An arginine stands on one of the β-strands of ApaG, a protein from Alteromonadaceae, offering a binder both a positive charge and a flat group to stack against. Around it lie a tryptophan, a valine, a pair of serines and a loop carrying an isoleucine. This was the surface facing the nanobody followed here. Every complex described is a computer model, and every binding outcome is a prediction drawn from those models, not a measurement.

The ApaG target: MDNVDVEVKIDIQVETGYLEQHSVEEEQQYAFYYSIRIENLSDMPLQILRRYWLITDGDGDTKEVEGEGVIGKQPRLGPNQHFEYTSSAVIPTEVGVMQGSYTLSDDQGQLYQAEIPAFRLAKPSALH

The starting nanobody: EVQLVESGGGLVQAGGSLRLSCVASGIRIELYELAWYRQPPGNERDWVATITLGETYYADSVKGRFTVSRDNAKNTLYLQMNSLEPEDTATYYCWDHDNNIWGQGTLVTVSS

Predicted starting complex, target first:
């Protein structure tokens, strides 16, 4: 019996911004970067195996994205170690929301989920 | 319709070089997280390299030998493979993470 639904102590910090020069607004392609810092605050090593995203645009339409590791990499984080990466998302509206999870494994092969709290994607002018 | 078409695979001797291309249609490649994967004969698909916003990431097994790049004007992703080893033998795929679209693959065979 495993308990893959038990959360571990993982700190996730997210920074986002609008990429005006990468956006094609006349084709409704709004591009955003997101930079994530993942820190293992648990007292055991954890390896990031998979990433899941749920992306909701301003019209309420959703897209699910799953992938191996984080951008392919499966970093193994000891206690108080972190991994950082930056990637991008393109949505058809000026605002949206991203949320998701990481699947992690300990050295015994037990699986854990760490939630990525929802964060907003927004073109600055859409906030006025 | 998003499509990815790989090319440039072939037979090459160990120590040689090869450049793979992935031509995209239906997207502008500079906007998306793109990756190369490979599937050795009889094995699972393995991550090779990823490019996003000008940042690149590599699997340890290819770091220093392979370089991912793109040409936005030609809407093409490249994988430059140097110092090839027999263990690099695989079908190589490009992948659009955001749309979850795979190419059909191009076979690379590295002989001793």
């Amino acid at each position: 019996m495993d308990n893959v639904d038990v959360e571990v102590k993982i700190d996730i910090q997210v920074e986002t911004g609008y990429l005006e020069q990468h956006s094609v607004e006349e084709e409704q392609q709004y591009a955003f970067y997101y930079s994530i810092r993942i820190e293992n605050l648990s007292d055991m090593p954890l390896q990031i195996l998979r990433r899941y995203w749920l992306i909701t645009d301003g019209d309420g339409d959703t897209k699910e994205v799953e992938g191996e590791g984080v951008i392919g990499k499966q970093p193994r984080l000891g206690p108080n170690q972190h991994f950082e990466y930056t990637s991008s998302a393109v949505i058809p509206t000026e605002v949206g929301v991203m949320q998701g999870s990481y699947t992690l494994s300990d050295d015994q092969g037990q699986l854990y989920q760490a939630e990525i709290p929802a964060f907003r994607l927004a073109k600055p002018s859409a906030l006025h | 319709e998003v499509q990815l078409v790989e090319s440039g695979g072939g037979l090459v001797q160990a120590g040689g070089s090869l450049r793979l291309s992935c031509v995209a249609s239906g997207i502008r490649i500079e906007l998306y997280e793109l990756a190369w994967y490979r599937q050795p004969p009889g094995n699972e698909r393995d991550w090779v390299a990823t490019i996003t916003l000008g940042e690149t990431y590599y699997a340890d097994s290819v770091k220093g030998r392979f370089t991912v790049s793109r040409d936005n004007a030609k809407n093409t992703l490249y994988l430059q493979m140097n110092s090839l080893e027999p263990e690099d033998t695989a079908t190589y795929y490009c992948w659009d993470h955001d749309n979850n679209i795979w190419g059909q693959g191009t076979l690379v065979t590295v002989s001793s």

Residues are numbered sequentially along each chain, not by an antibody scheme. In the starting model, the arginine, target R51, formed a salt bridge with binder E33 in CDR1 and a hydrogen bond with binder H97 in CDR3. Binder W47, T50 and Y57 gathered around the target's I71 loop, while binder T52 and L53 lay against target S87 and S88. Each variant was made from, and compared with, the best design so far, called the parent sequence. Mutations always refer to the nanobody.

Y57H, in CDR2, left predicted binding about the same. The tyrosine had rested against target I71, and the histidine kept that contact while also reaching target K73. Nearby, binder E55 gained packing and a backbone hydrogen bond at target T86. Either ring seemed able to cover the isoleucine, and with no net gain the parent sequence stayed as it was.

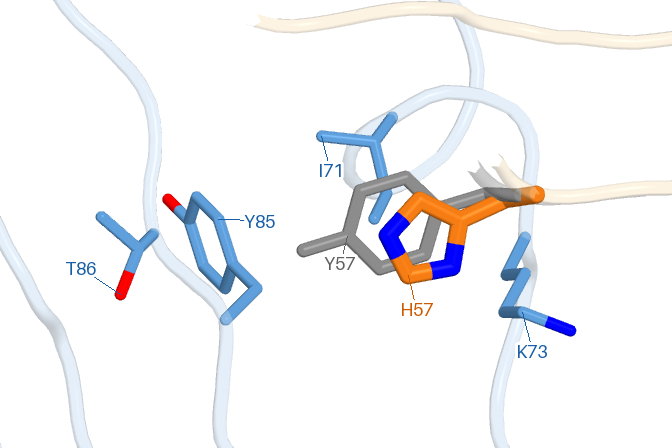
Y57H beside target I71, K73 and T86, with the old side chain in gray, the new one in orange and target residues in blue. Each close-up shows one of several predicted models, with close polar atoms joined by dashes; the description keeps to bonds found in a majority of the models.

R28V/T50Y was predicted to diminish binding sharply, and the nanobody could no longer be placed reliably on the target. In the parent sequence, R28 in CDR1 touched target V24, while T50 in CDR2 packed against target I71 and hydrogen-bonded to its backbone. A tyrosine would carry its hydroxyl much farther out and might crowd the loop, although the shorter side chain at position 28 could also have contributed.

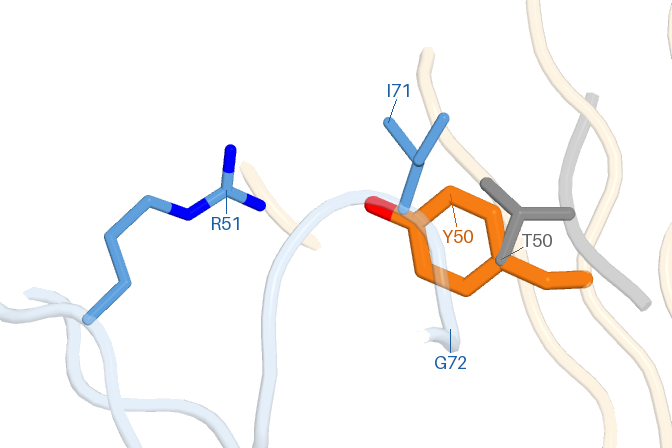
T50Y near target R51, I71 and G72.

With E55S/H97E, predicted binding was also much weaker, and no convincing complex emerged. E55 in CDR2 had only grazed target T86, whereas H97 had bonded to target R51 and leaned on target V65. A glutamate near an arginine looks attractive, but R51 already had an acidic partner in binder E33. Trading a ring for a second negative charge may have been costly, though the two mutations were not tested separately.

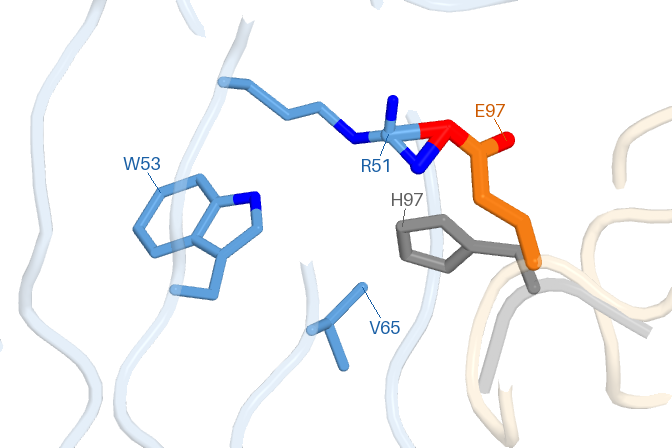
H97E alongside target R51, W53 and V65.

E33D/T50W led to far weaker predicted binding, again without a dependable model of the complex. Aspartate keeps the charge of E33 but is one carbon shorter, and may have fallen short of the salt bridge to target R51 and the hydrogen bond to target S87. Tryptophan, meanwhile, brought a large double ring to the spot where threonine had bonded to the backbone of target I71. Either could account for the loss.

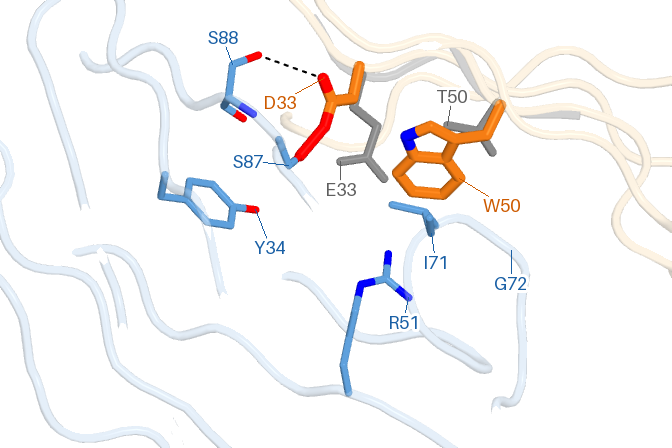
E33D/T50W with target R51, I71, G72 and S87.

E55N/H97Y was predicted to boost binding, and it became the parent sequence. N55 brushed target T86 as lightly as the glutamate had. Y97 kept the histidine's hydrogen bond to target R51 and its contact with V65, and it added packing against target R51, W53 and E66. Elsewhere, binder L53 now touched target S87, and binder Y57 reached target K73. A broad aromatic ring suits a patch built from arginine, tryptophan and valine, making Y97 the likelier source of the gain, though removing the charge at position 55 may have helped.

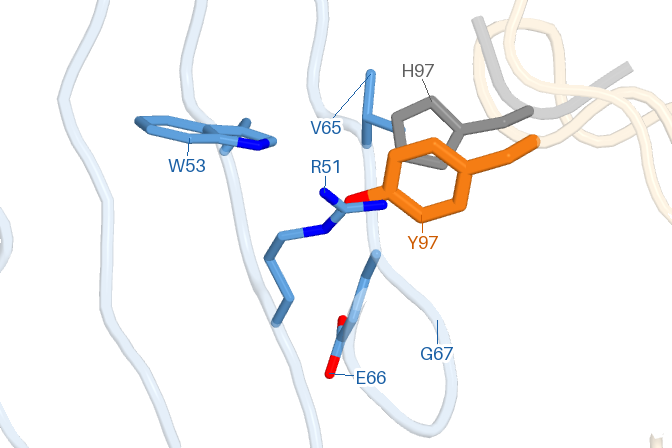
H97Y among target R51, W53, V65 and E66.

Predicted binding fell steeply with E33I/T52I, which gave no trustworthy binding position. In the parent sequence, E33 paired with target R51 and packed on target I71, and both E33 and T52 in CDR2 hydrogen-bonded to target S87. Isoleucines can make none of those polar interactions. Covering a charged arginine with hydrocarbon is a plausible problem, as is extra bulk at position 52.

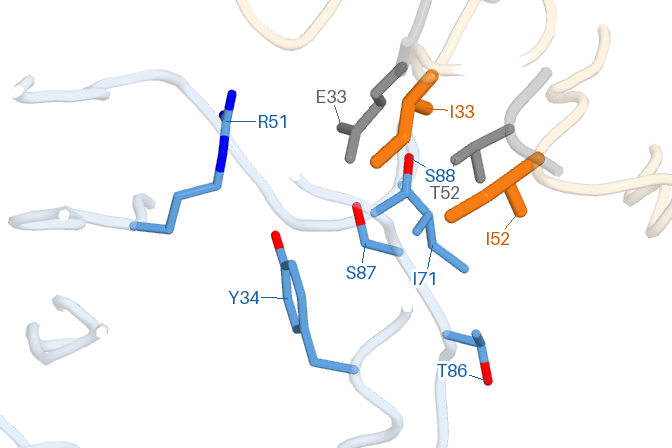
E33I/T52I near target R51, I71, S87 and S88.

T52N on its own was predicted to diminish binding. Like threonine, the asparagine packed against target S87 and hydrogen-bonded to it, and it added a bond to target S88. However, neighboring binder L53 lost its contact with S87. The longer polar side chain may have disturbed the local fit by more than its extra hydrogen bond repaid.

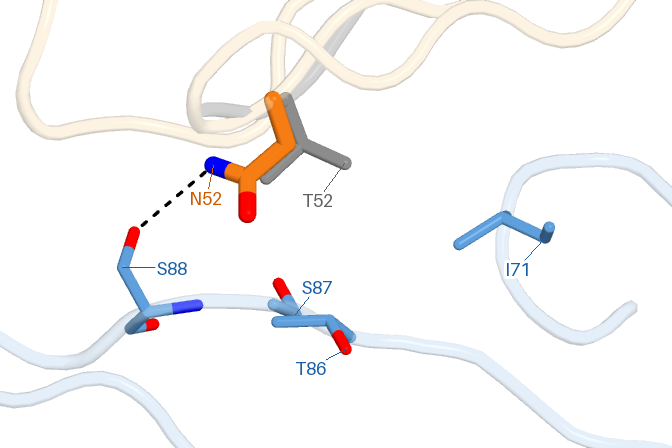
T52N next to target T86, S87 and S88.

Y97F made little difference to predicted binding, so the tyrosine was retained. Without the hydroxyl, the hydrogen bond to target R51 disappeared, but the ring still lay against target R51, W53, V65 and E66 and now touched G67 too. This suggested that the aromatic surface mattered more here than the hydrogen bond.

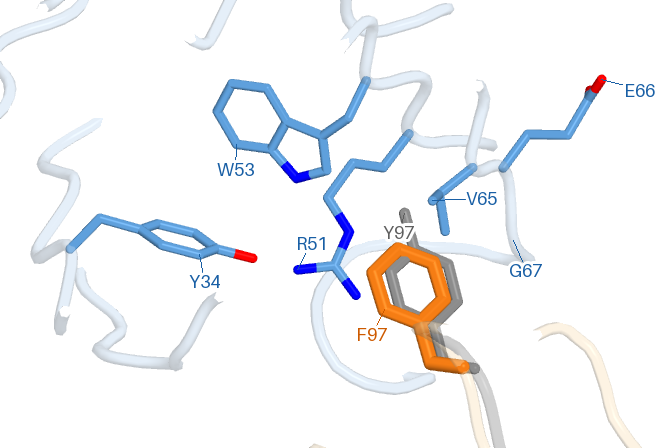
Y97F with target R51, W53, V65, E66 and G67.

Predicted binding was essentially unchanged by L31V/N100D, and neither mutation was kept. In CDR1, valine reproduced the leucine's packing against target H22 and V90. The hydrogen bond to target S88 also survived, as one might expect for a bond made through the binder's backbone. Position 100 in CDR3 had no lasting contact with the target as either asparagine or aspartate.

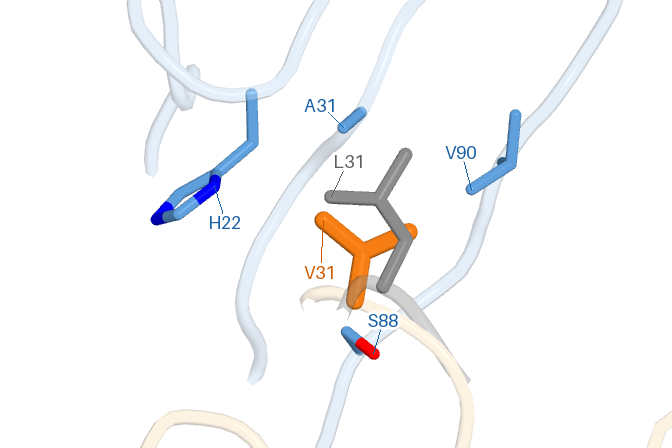
L31V near target H22, S88 and V90.

E33M/T52R was predicted to diminish binding severely, leaving the nanobody's placement uncertain. Methionine has roughly the reach of glutamate but no charge to pair with target R51. At position 52, a long, positive arginine replaced the compact threonine that had sat against target S87. Together they removed a negative charge and added a positive one near the target's own arginine, probably a poor combination.

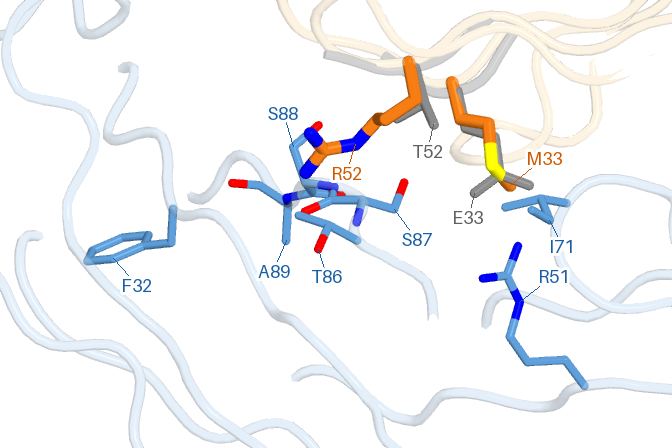
E33M/T52R laid onto the earlier design's pose, with target R51, I71, S87 and S88.

For T50N/N99L, predicted binding was far weaker, and modeling did not settle on a credible complex. Each mutation replaced a hydrogen-bonding residue: T50 had bonded to the backbone of target I71, and N99 in CDR3 to target K63. Leucine has no polar group to offer the lysine. Asparagine is polar but lacks threonine's branched shape, which may have been needed to bond and pack at once. The pair could not show which loss mattered more.

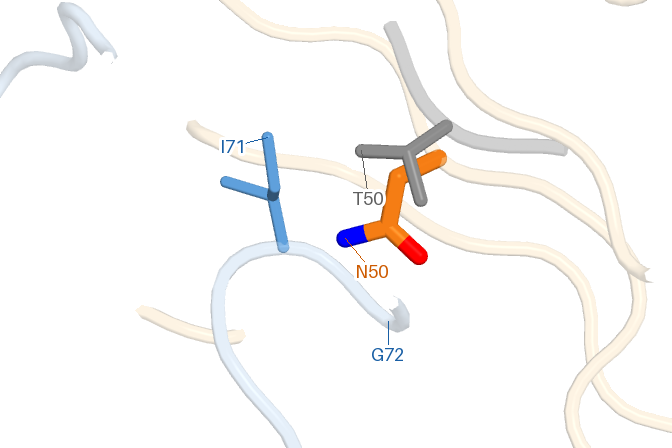
T50N beside target I71 and G72.

E30N, in CDR1, gave weaker predicted binding. Both glutamate and asparagine made only glancing contact with target H22. Farther away, binder T52 exchanged its hydrogen bond to target S87 for one to the backbone of target T86. The lost negative charge may have played a part, but the contacts offered no clear explanation.

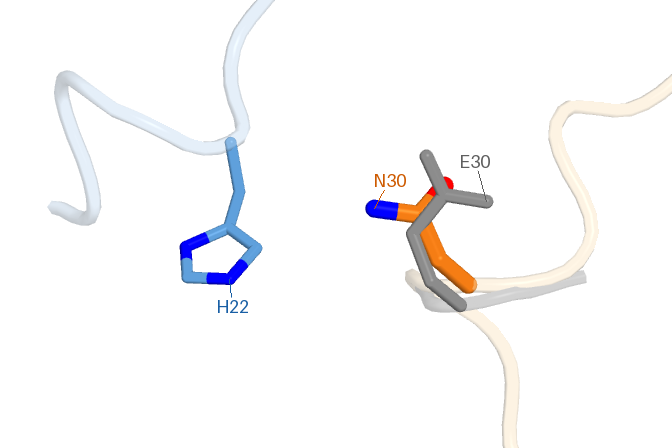
E30N and target H22.

R28Y/L53R was predicted to diminish binding greatly, with no reliable arrangement of the two proteins. R28 had packed on target V24 and hydrogen-bonded to the backbone of target H22. L53 in CDR2 had nestled among target L19, Y33, S87 and S88. That partly hydrophobic setting seems ill suited to a long, charged arginine, though losing the reach of R28 may have added to the damage.

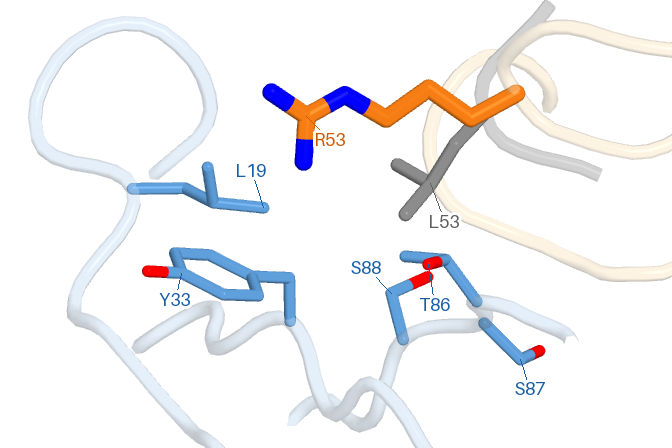
L53R among target L19, Y33, S87 and S88.

Y97M weakened predicted binding. Methionine still touched target R51 but gave up the hydrogen bond and the packing against target W53, V65 and E66. Binder W47 also lost contact with target I71, and binder T52 shifted from target S87 to the backbone of T86. Since phenylalanine had been tolerated, the likely shortfall was the broad, flat ring, which a flexible hydrophobic chain could not replace.

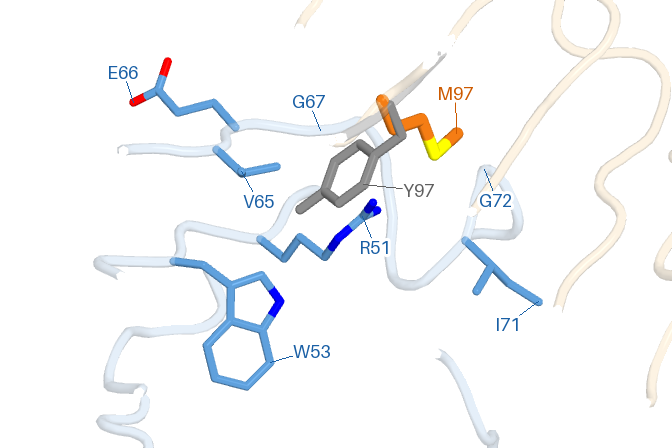
Y97M with target R51, W53, V65 and E66.

Predicted binding grew stronger with D98Q in CDR3, which joined the parent sequence. The aspartate had engaged target K63 through a backbone hydrogen bond. Glutamine instead packed against target I55 and hydrogen-bonded to the backbone of target V90. Its extra length and neutral amide probably suited this spot: unlike a carboxylate, it can donate a hydrogen bond, and it brings no charge to the hydrophobic residues nearby.

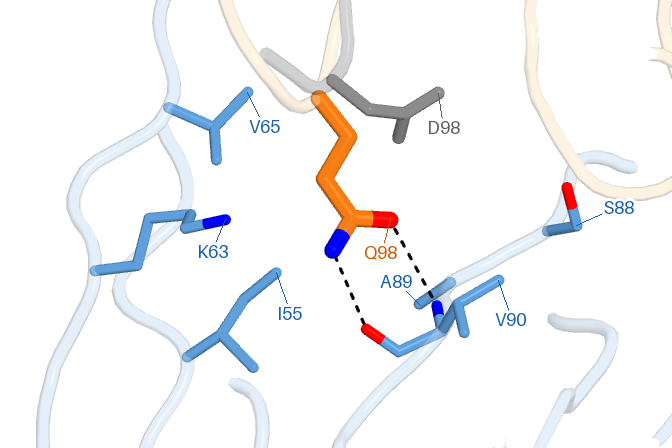
D98Q near target I55, K63 and V90.

T52V/G54D, both in CDR2, was predicted to boost binding and was carried forward as the parent sequence. Valine kept threonine's packing against target S87 without the hydrogen bond, and position 54 made no persistent target contact before or after. Binder L53 lost touch with target Y33 and S87, and binder Q98 with target I55, so the contacts did not explain the gain. Valine does preserve threonine's size and branching, unlike the asparagine, isoleucine and arginine tried earlier, which hints that shape mattered at position 52. The benefit could equally have come from D54.

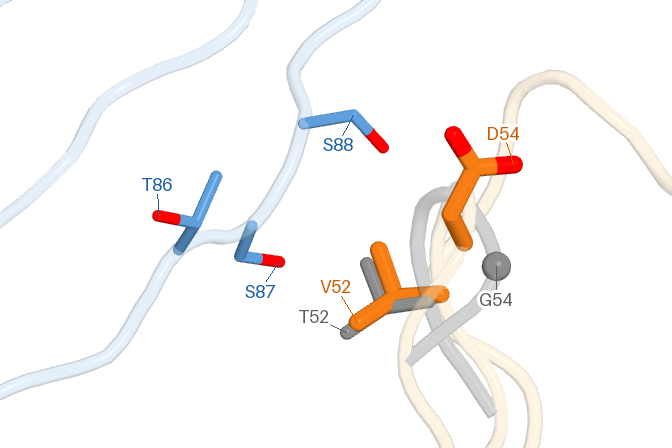
T52V/G54D beside target T86, S87 and S88.

With L53H, predicted binding was weaker, and the leucine stayed. Histidine touched the same target residues, L19 and S88, while binder Y97 gained a contact with target G67. The contacts alone did not account for the decline, but a polar ring may be a poorer partner for target L19 than another leucine, in keeping with the earlier variant that placed arginine here.

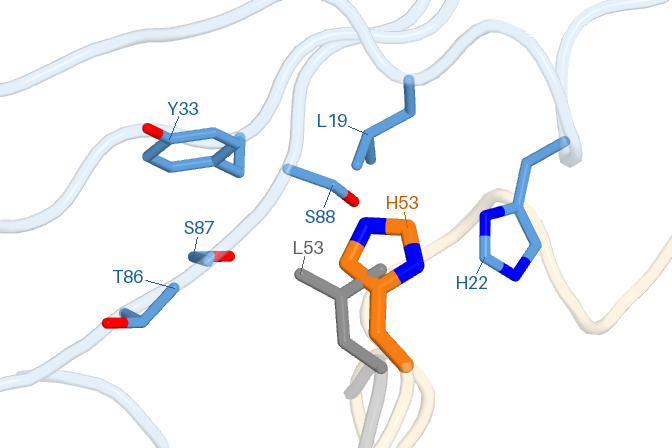
L53H near target L19, H22 and S88.

The best design overall carried T52V/G54D/E55N/H97Y/D98Q. Its interface was modeled with confidence, and its predicted binding was much stronger than that of the starting nanobody.

Its sequence: EVQLVESGGGLVQAGGSLRLSCVASGIRIELYELAWYRQPPGNERDWVATIVLDNTYYADSVKGRFTVSRDNAKNTLYLQMNSLEPEDTATYYCWDYQNNIWGQGTLVTVSS

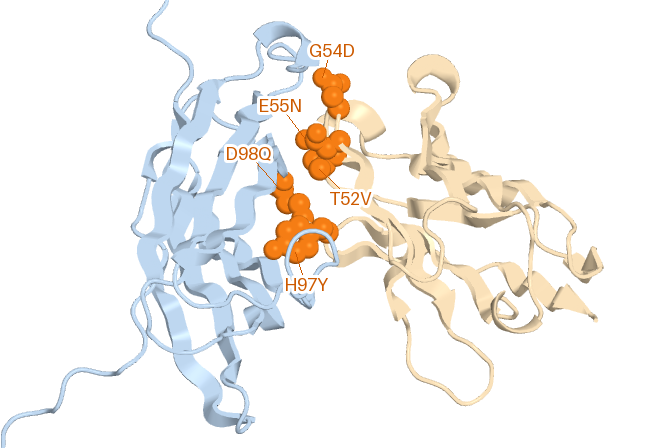
The whole final complex, with the target in pale blue, the binder in pale orange and the side chains that differ from the start as orange spheres.

For this face of ApaG, the predictions favored meeting target R51 with two kinds of side chain: a glutamate at binder position 33 for the salt bridge, and a tyrosine or phenylalanine at 97 that also covered target W53 and V65. They favored glutamine at 98, reaching the backbone of target V90, a small branched residue at 52 against target S87, and leucine at 53 against target L19. The target's I71 loop was held by binder W47, T50 and a ring at 57, while either leucine or valine at 31 served target H22 and V90.

The models disfavored methionine at 97, asparagine at 30 or 52, and histidine at 53. Every variant that altered binder R28, E33 or T50 fared far worse, as did those with glutamate at 97, arginine at 53 or leucine at 99. All of these carried two mutations, so individual blame remained uncertain. On balance, the predictions favored leaving that set of contacts intact and choosing side chains for their fit, since an added hydrogen bond did not guarantee a better design.